Researcher: The target is the DUF222 domain-containing protein from Streptomyces, possibly one domain of it: MNAYNQPGSTSGRPVPGGDGTDLETLIRLADGLVAALHAEYPVLLEHGEIIQAELALAADDGFPPNRGRIRHQLDDLCIGAAAGTGTLEYTRRLTTALNL

The starting antibody Fv, numbered sequentially along each chain, is: VH: EVQLQQSGPELVQPGASVKISCKTSGYSLTNLVKHWVKQSHGKSLEWIGGISMYTGITSYKQSFKDKATLTVDKSSSTAYMELNSLTSEDSAVYYCATLGLLYWGQGTLVTVSA VL: DILLTQSPAILSVSPGERVSFSCRASQSIGDKLHWFQQRINGSPRLLIEYADQLLSGIPSRFSGSGSGTDFTLTINSVESEDIADYYCQQDYGDPYTFGSGTKLEIK

The predicted pose of the binder on its target:
Amino acid sequence: MNAYNQPGSTSGRPVPGGDGTDLETLIRLADGLVAALHAEYPVLLEHGEIIQAELALAADDGFPPNRGRIRHQLDDLCIGAAAGTGTLEYTRRLTTALNL
Amino acid sequence: EVQLQQSGPELVQPGASVKISCKTSGYSLTNLVKHWVKQSHGKSLEWIGGISMYTGITSYKQSFKDKATLTVDKSSSTAYMELNSLTSEDSAVYYCATLGLLYWGQGTLVTVSA
Amino acid sequence: DILLTQSPAILSVSPGERVSFSCRASQSIGDKLHWFQQRINGSPRLLIEYADQLLSGIPSRFSGSGSGTDFTLTINSVESEDIADYYCQQDYGDPYTFGSGTKLEIK
């Protein structure tokens, strides 16, 4: 492991996060992150997949996502991704949307 | 909820190979990395490696690179680990895990007997 | 490889006592130290990740502390269901490694 990550259901149920950001939007951002990781940083892909899975679990069970786990993935992606990449752009958008 | 179902116990002779399966169910997400862990000598846990269900990219602990081969079948959401050239030192319980190391299979006992 | 040294190998305590498990890393690993419980015949169960982040569903009597090289898992009032082996694990470096474990016994 090194430095280099919206409901999965269609419920649309709000989940604690950044002000005005719902789980559906967070899931769309996580999907964008995973797509960017696949194209730009496939060796970092697990970080994005963990974020996607935590948001999907939150959508399925109605409990808030594990913000600590998500923050740690985003931190590792910030270290691993270069400026100007889609990966870093989605990482920053998720960090902001989750008020992390 | 993620559920990991592993194949049943194996009793094998030295020099043989064994292939252990780990099927993920309960979620629509099929892309989670599957990690494999060995537990031998009763209590020690040892990370073997991991494989992306989506890309097939593998990572191995160096000591297992010549012992273990990780593969996936994405259509069945199943990860596999093949252990070759078995010796008594390979007798252990083998676990798969996913979402990092949050969800674990039930373990597969491999017993290598002369 | 990053070595995780757990001490002691066996802790034997009475119900209701506070107990602490020690894990020392051979180099700084920041907060990338995680704690697992394994009951007899069971799979490992993640209790705490990132040194001090208690997982959902884990009783609040469990807590973790530390950073860098020295880490502690604490059960503030041991219950009989806590009889298990406890392992620390790091994912700071490649490969991931586990400590050798500490067995908790109840007198």

Modeller: Every structure and outcome here is predicted, and none rests on a binding measurement.

Researcher: What does VH S52H + VL Y92F do?

Modeller: The calculation strongly disfavors it. VH S52, in CDR-H2, only brushes target L45 and E49, and VL Y92, in CDR-L3, has no stable contact. Neither replacement holds on to the target, and the antibody docks differently. Histidine may be too bulky for the serine's place, but the two effects cannot be separated.

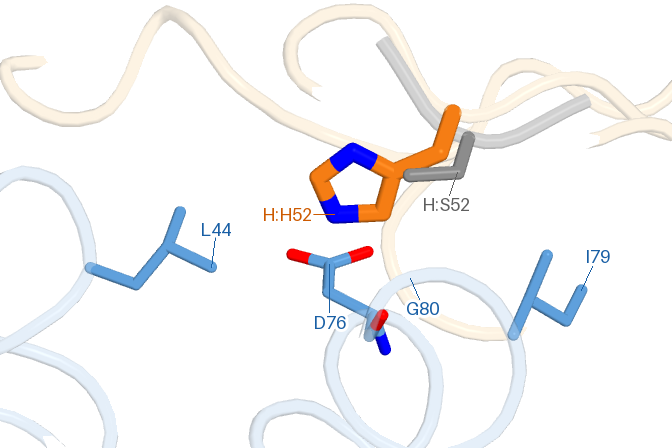
VH S52H near target L44, D76, I79 and G80, with the old binder laid onto the new pose, the old side chain gray, the new one orange and target residues blue. These views use one predicted model apiece and draw its polar contacts as dashes; the text goes by what most predictions agree on, which may be fewer bonds.

Researcher: How about VL Y50R, in CDR-L2?

Modeller: It is predicted to weaken binding greatly. The tyrosine rests against target H72 and hydrogen-bonds to target Q73. Arginine keeps the packing but swaps that bond for a salt bridge to target D76. The pose shifts, the VH V33 backbone gains a hydrogen bond to target E49, and VL D31 loses its bond to target H72. The new links apparently do not repay the old ones.

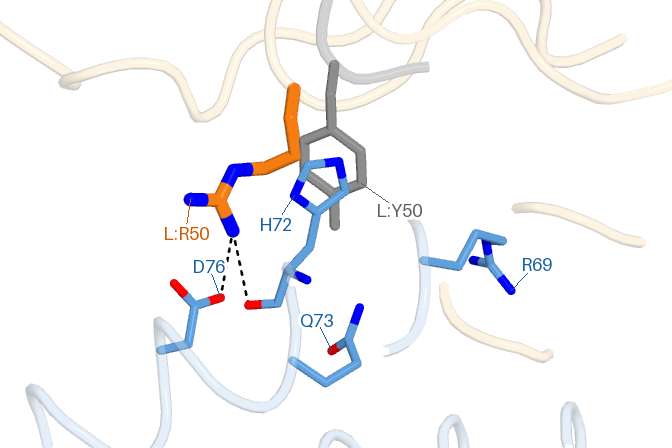
VL Y50R with target R69, H72, Q73 and D76.

Researcher: And VH N31Q, in CDR-H1?

Modeller: That candidate is heavily disfavored by the calculation. The asparagine grazes target E49, whereas glutamine, one carbon longer, has no lasting contact, and the pose changes. So faint a contact does not explain so large an effect.

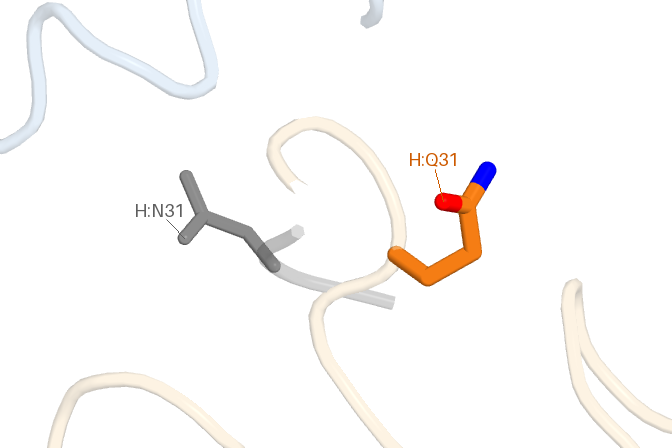
VH N31Q, with the old binder laid onto the new pose and no target residue close enough to draw.

Researcher: What happens with VH Y103V, in CDR-H3?

Modeller: Predicted binding becomes much weaker. The tyrosine just reaches target L57, and valine does not. As the pose shifts, two hydrogen bonds disappear: VL D31 to target H72, and VL Y50 to target Q73. The ring may help position the two antibody chains on the target.

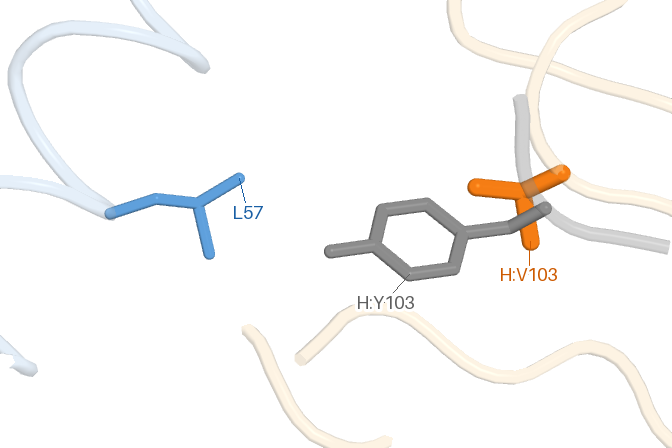
VH Y103V with target L57.

Researcher: What about VL Y50H + VL Y96M?

Modeller: The calculation disfavors the pair by a wide margin. VL H50 packs against target H72 and hydrogen-bonds to it, but the tyrosine's bond to target Q73 is gone, as is that of VL D31 to target H72. VL M96, in CDR-L3, loses a faint touch on target E46. New VH contacts with target E46 and E49 do not compensate. Both VL Y50 replacements lose the same two bonds, suggesting that these matter, though VL Y96M could contribute here.

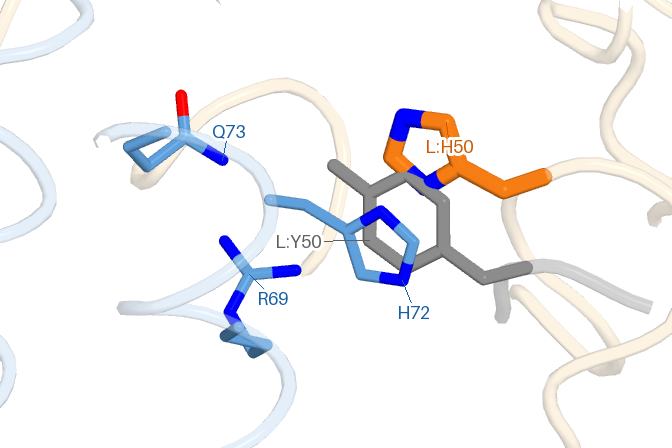
VL Y50H with target R69, H72 and Q73.

Researcher: How does VH N31E fare?

Modeller: It is expected to weaken binding sharply. The light contact with target E49 vanishes and the antibody sits differently. Repulsion between two glutamates is plausible, but neutral glutamine also fares badly, so charge cannot be the whole explanation.

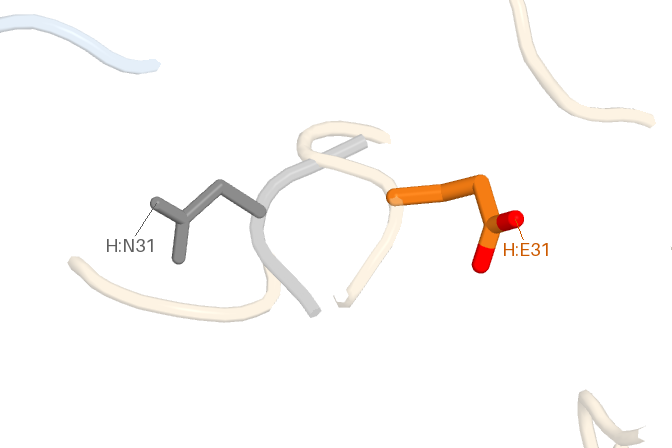
VH N31E, with the old binder laid onto the new pose and no target residue near enough to show.

Researcher: And VH L29Y + VL D94L?

Modeller: Together they are strongly disfavored by the calculation. VH L29, in CDR-H1, skims target A53, while VL D94, in CDR-L3, has no steady partner. Neither new residue engages the target, and the pose changes. The contacts say little about why, although either mutation might reshape its loop.

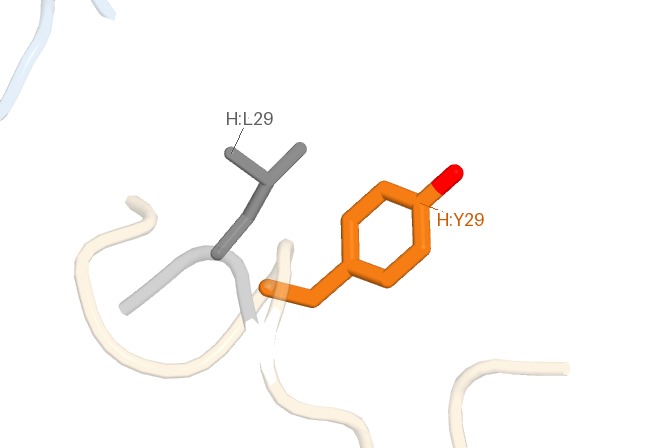
VH L29Y, with the old binder laid onto the new pose and no target residue within drawing range.

Researcher: What does VH L32H do in CDR-H1?

Modeller: A large weakening of binding is predicted. The leucine lies against target E49 and A53, on a helix. With histidine there is no reliable pose, so new contacts cannot be described. A flat, polar ring may fit poorly against alanine's methyl group and the carbon stem of glutamate.

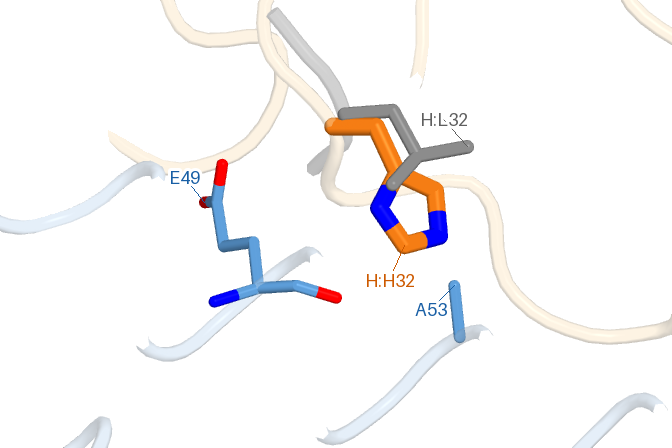
VH L32H with target E49 and A53.

Researcher: And VH L32P + VL D31S?

Modeller: This candidate is also predicted to weaken binding greatly. Proline gives up the leucine's packing and only grazes target E49. Serine, in CDR-L1, loses the aspartate's hydrogen bond to target H72. VH Y27 gains contacts with target A53, and the VH G100 backbone bonds to target E46, evidently without making up the difference. Either mutation could be responsible.

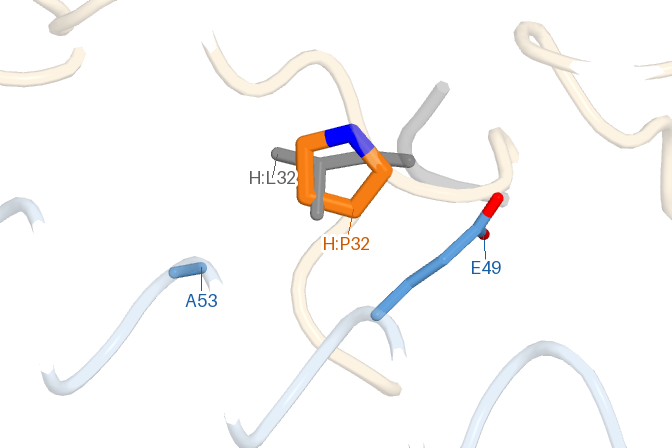
VH L32P with target E49 and A53.

Researcher: What comes of VH Y27V + VH S52K?

Modeller: The calculation heavily disfavors it. VH Y27, in CDR-H1, lightly touches target D60, and VH S52 lightly touches target L45 and E49. The candidate has no dependable pose. Lysine might seem suited to a nearby glutamate, yet like histidine it may crowd the serine's place. Both come with a second mutation, so that remains a guess.

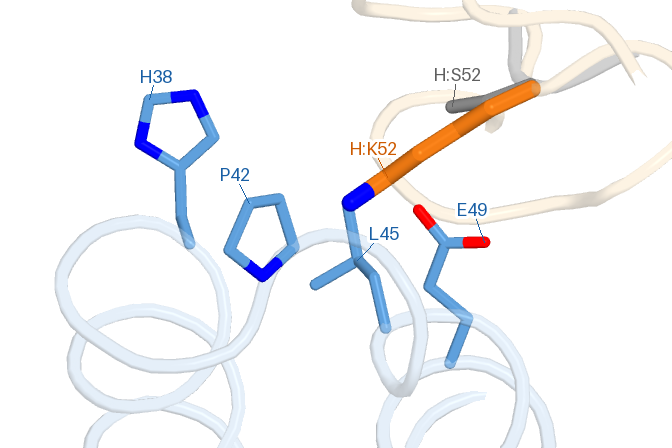
VH S52K with target H38, P42, L45 and E49, the variant laid onto the earlier design's pose.

Researcher: How about VH L102W + VL D91E?

Modeller: Binding is predicted to weaken severely. VH L102, in CDR-H3, sits against target R69, while VL D91, in CDR-L3, makes no regular contact. After the mutations, no pose can be trusted. Tryptophan can stack on arginine, but there may be no room here, or the longer glutamate may disturb its own loop.

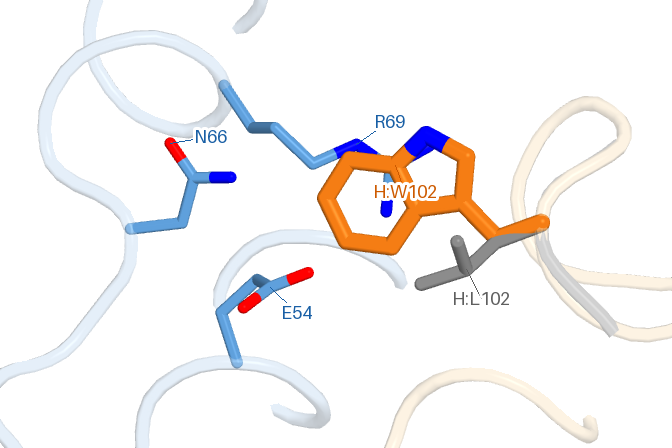
VH L102W with target E54, N66 and R69, the variant laid onto the earlier design's pose.

Researcher: And VH G100D, also in CDR-H3?

Modeller: It is strongly disfavored by the calculation. The glycine lies just within reach of target E46, I50 and R69, and with aspartate the placement becomes uncertain. A side chain could crowd this spot, put negative charge beside target E46, or restrict a backbone shape that glycine allows.

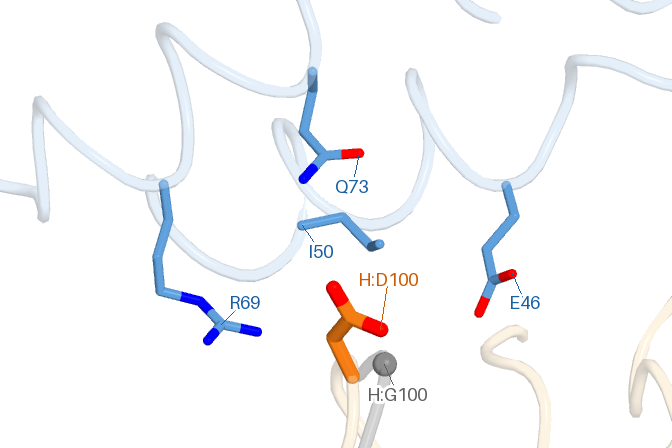
VH G100D with target E46, I50, R69 and Q73.

Researcher: What about VH L32T?

Modeller: The prediction is plainly weaker binding, though the loss is less severe than with histidine. Threonine only brushes target E49 and A53, where leucine packs against both. This single mutation suggests that the position needs leucine's nonpolar reach.

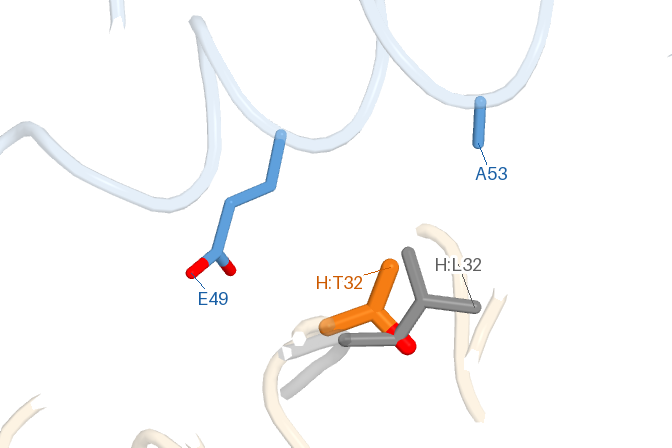
VH L32T with target E49 and A53.

Researcher: What does VH N31R + VH Y54A give?

Modeller: The calculation clearly favors it, and it becomes the best design so far. VH R31 grazes target E49, as asparagine did, with no salt bridge. In CDR-H2, alanine gives up the tyrosine's packing on target H38 and L45 and just touches target E49, while VH T55 now packs against target H38. Target R69 loses a hydrogen bond from the VH L99 backbone and packing from VL E49. Positive charge may suit this acidic helix, or removing the ring may let the loop settle, but neither mutation can be credited alone.

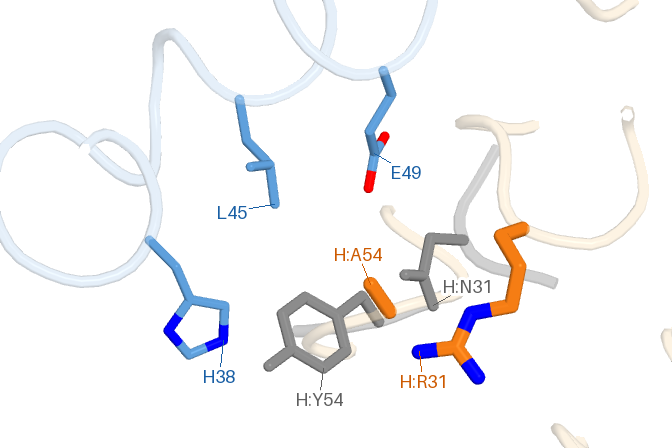
VH Y54A and VH N31R with target H38, L45 and E49.

Researcher: With those two carried forward, what does VH V33T do?

Modeller: It is predicted to strengthen binding clearly, making this the best design so far. Both valine and threonine pack against target E46 from CDR-H1, so the contacts do not explain the gain. Threonine keeps the branched shape but replaces a methyl with a hydroxyl, which may sit more comfortably near a carboxylate.

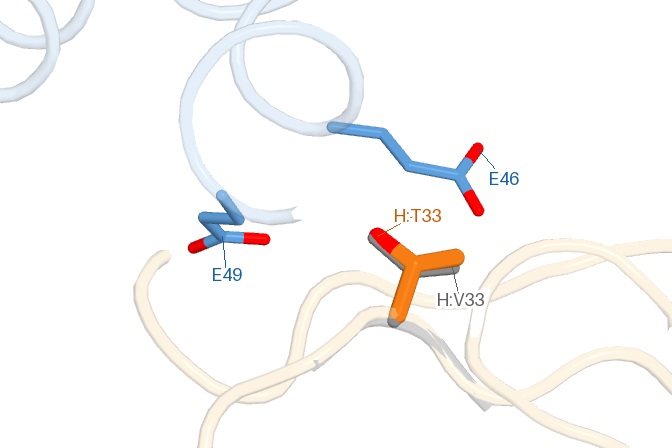
VH V33T with target E46 and E49.

Researcher: Keeping all three mutations, what about VH L32D + VL L55G?

Modeller: Against the best design so far, the pair is strongly disfavored by the calculation. VH L32 now covers target E49, I50 and A53, whereas aspartate merely skims E49. Glycine, in CDR-L2, loses a slight contact with target R69. The pose shifts, undoing the packing of VH S28, I57 and L99 on target L57, P42 and I50, respectively. A short acid probably suits the leucine's place poorly, though the glycine may share the blame.

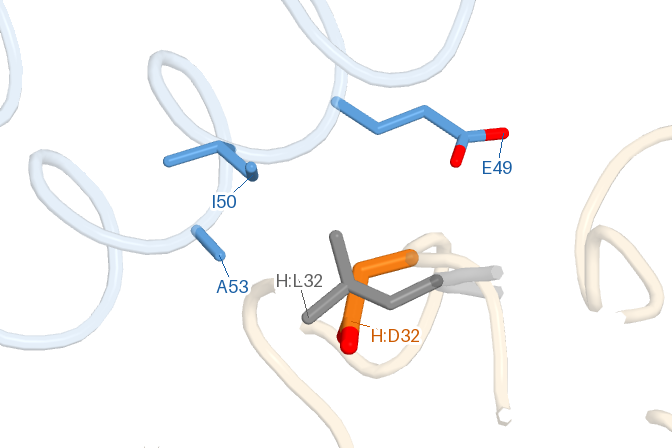
VH L32D with target E49, I50 and A53.

Researcher: And VH K34L, in CDR-H1?

Modeller: Predicted binding is essentially unchanged, so the mutation is not kept. Neither side chain contacts the target steadily. VH H35 and L99 gain packing on target E46 and A53, respectively, while VH S28 loses target L57 and D60, and VH L32 loses target E49. These changes may roughly cancel.

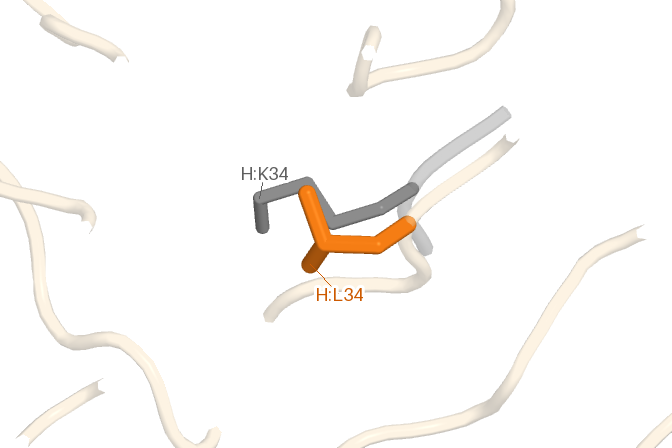
VH K34L, with no target residue close enough to draw.

Researcher: Which design is best overall?

Modeller: The one carrying VH N31R + VH V33T + VH Y54A. It is predicted to bind far more strongly than the start, with a confidently modelled interface. Its sequence is: VH: EVQLQQSGPELVQPGASVKISCKTSGYSLTRLTKHWVKQSHGKSLEWIGGISMATGITSYKQSFKDKATLTVDKSSSTAYMELNSLTSEDSAVYYCATLGLLYWGQGTLVTVSA VL: DILLTQSPAILSVSPGERVSFSCRASQSIGDKLHWFQQRINGSPRLLIEYADQLLSGIPSRFSGSGSGTDFTLTINSVESEDIADYYCQQDYGDPYTFGSGTKLEIK

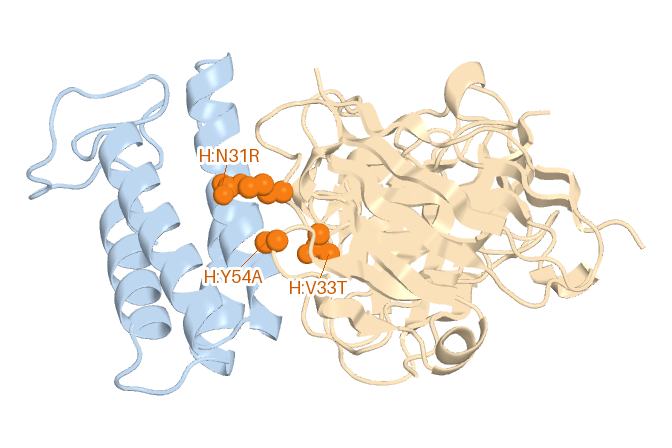
The whole final complex, with the target pale blue, the binder pale orange and side chains that differ from the start as orange spheres.

Researcher: What does this target want from a binder?

Modeller: The predictions favor nonpolar packing on its helices, bordered by well-placed polar bonds. Leucine at VH 32 covers target E49, I50 and A53, and leucine at VH 99 meets target I50 and R69. At target E46, threonine is favored over valine at VH 33, beside a hydrogen bond from VH H35. Around the edges, VH T55 meets target H38, VH I57 meets target P42, and VH S28 meets target L57 and D60. Arginine at VH 31 and alanine at VH 54 are favored as a pair.

On the VL side, tyrosine at 50 packs against target H72 and bonds to target Q73, while VL D31 bonds to target H72. VL K32 forms a salt bridge with target D76, and framework residue VL E49 forms one with target R69 and hydrogen-bonds to target N66.

The predictions argue against shorter or polar side chains at VH 32, replacing VL Y50, aspartate at VH 100, valine at VH 103, and glutamine or glutamate at VH 31. Bulk at VH 52 or 102 is suspect too, on evidence from paired mutations only. A new salt bridge is not enough when the pose shifts and existing hydrogen bonds are lost.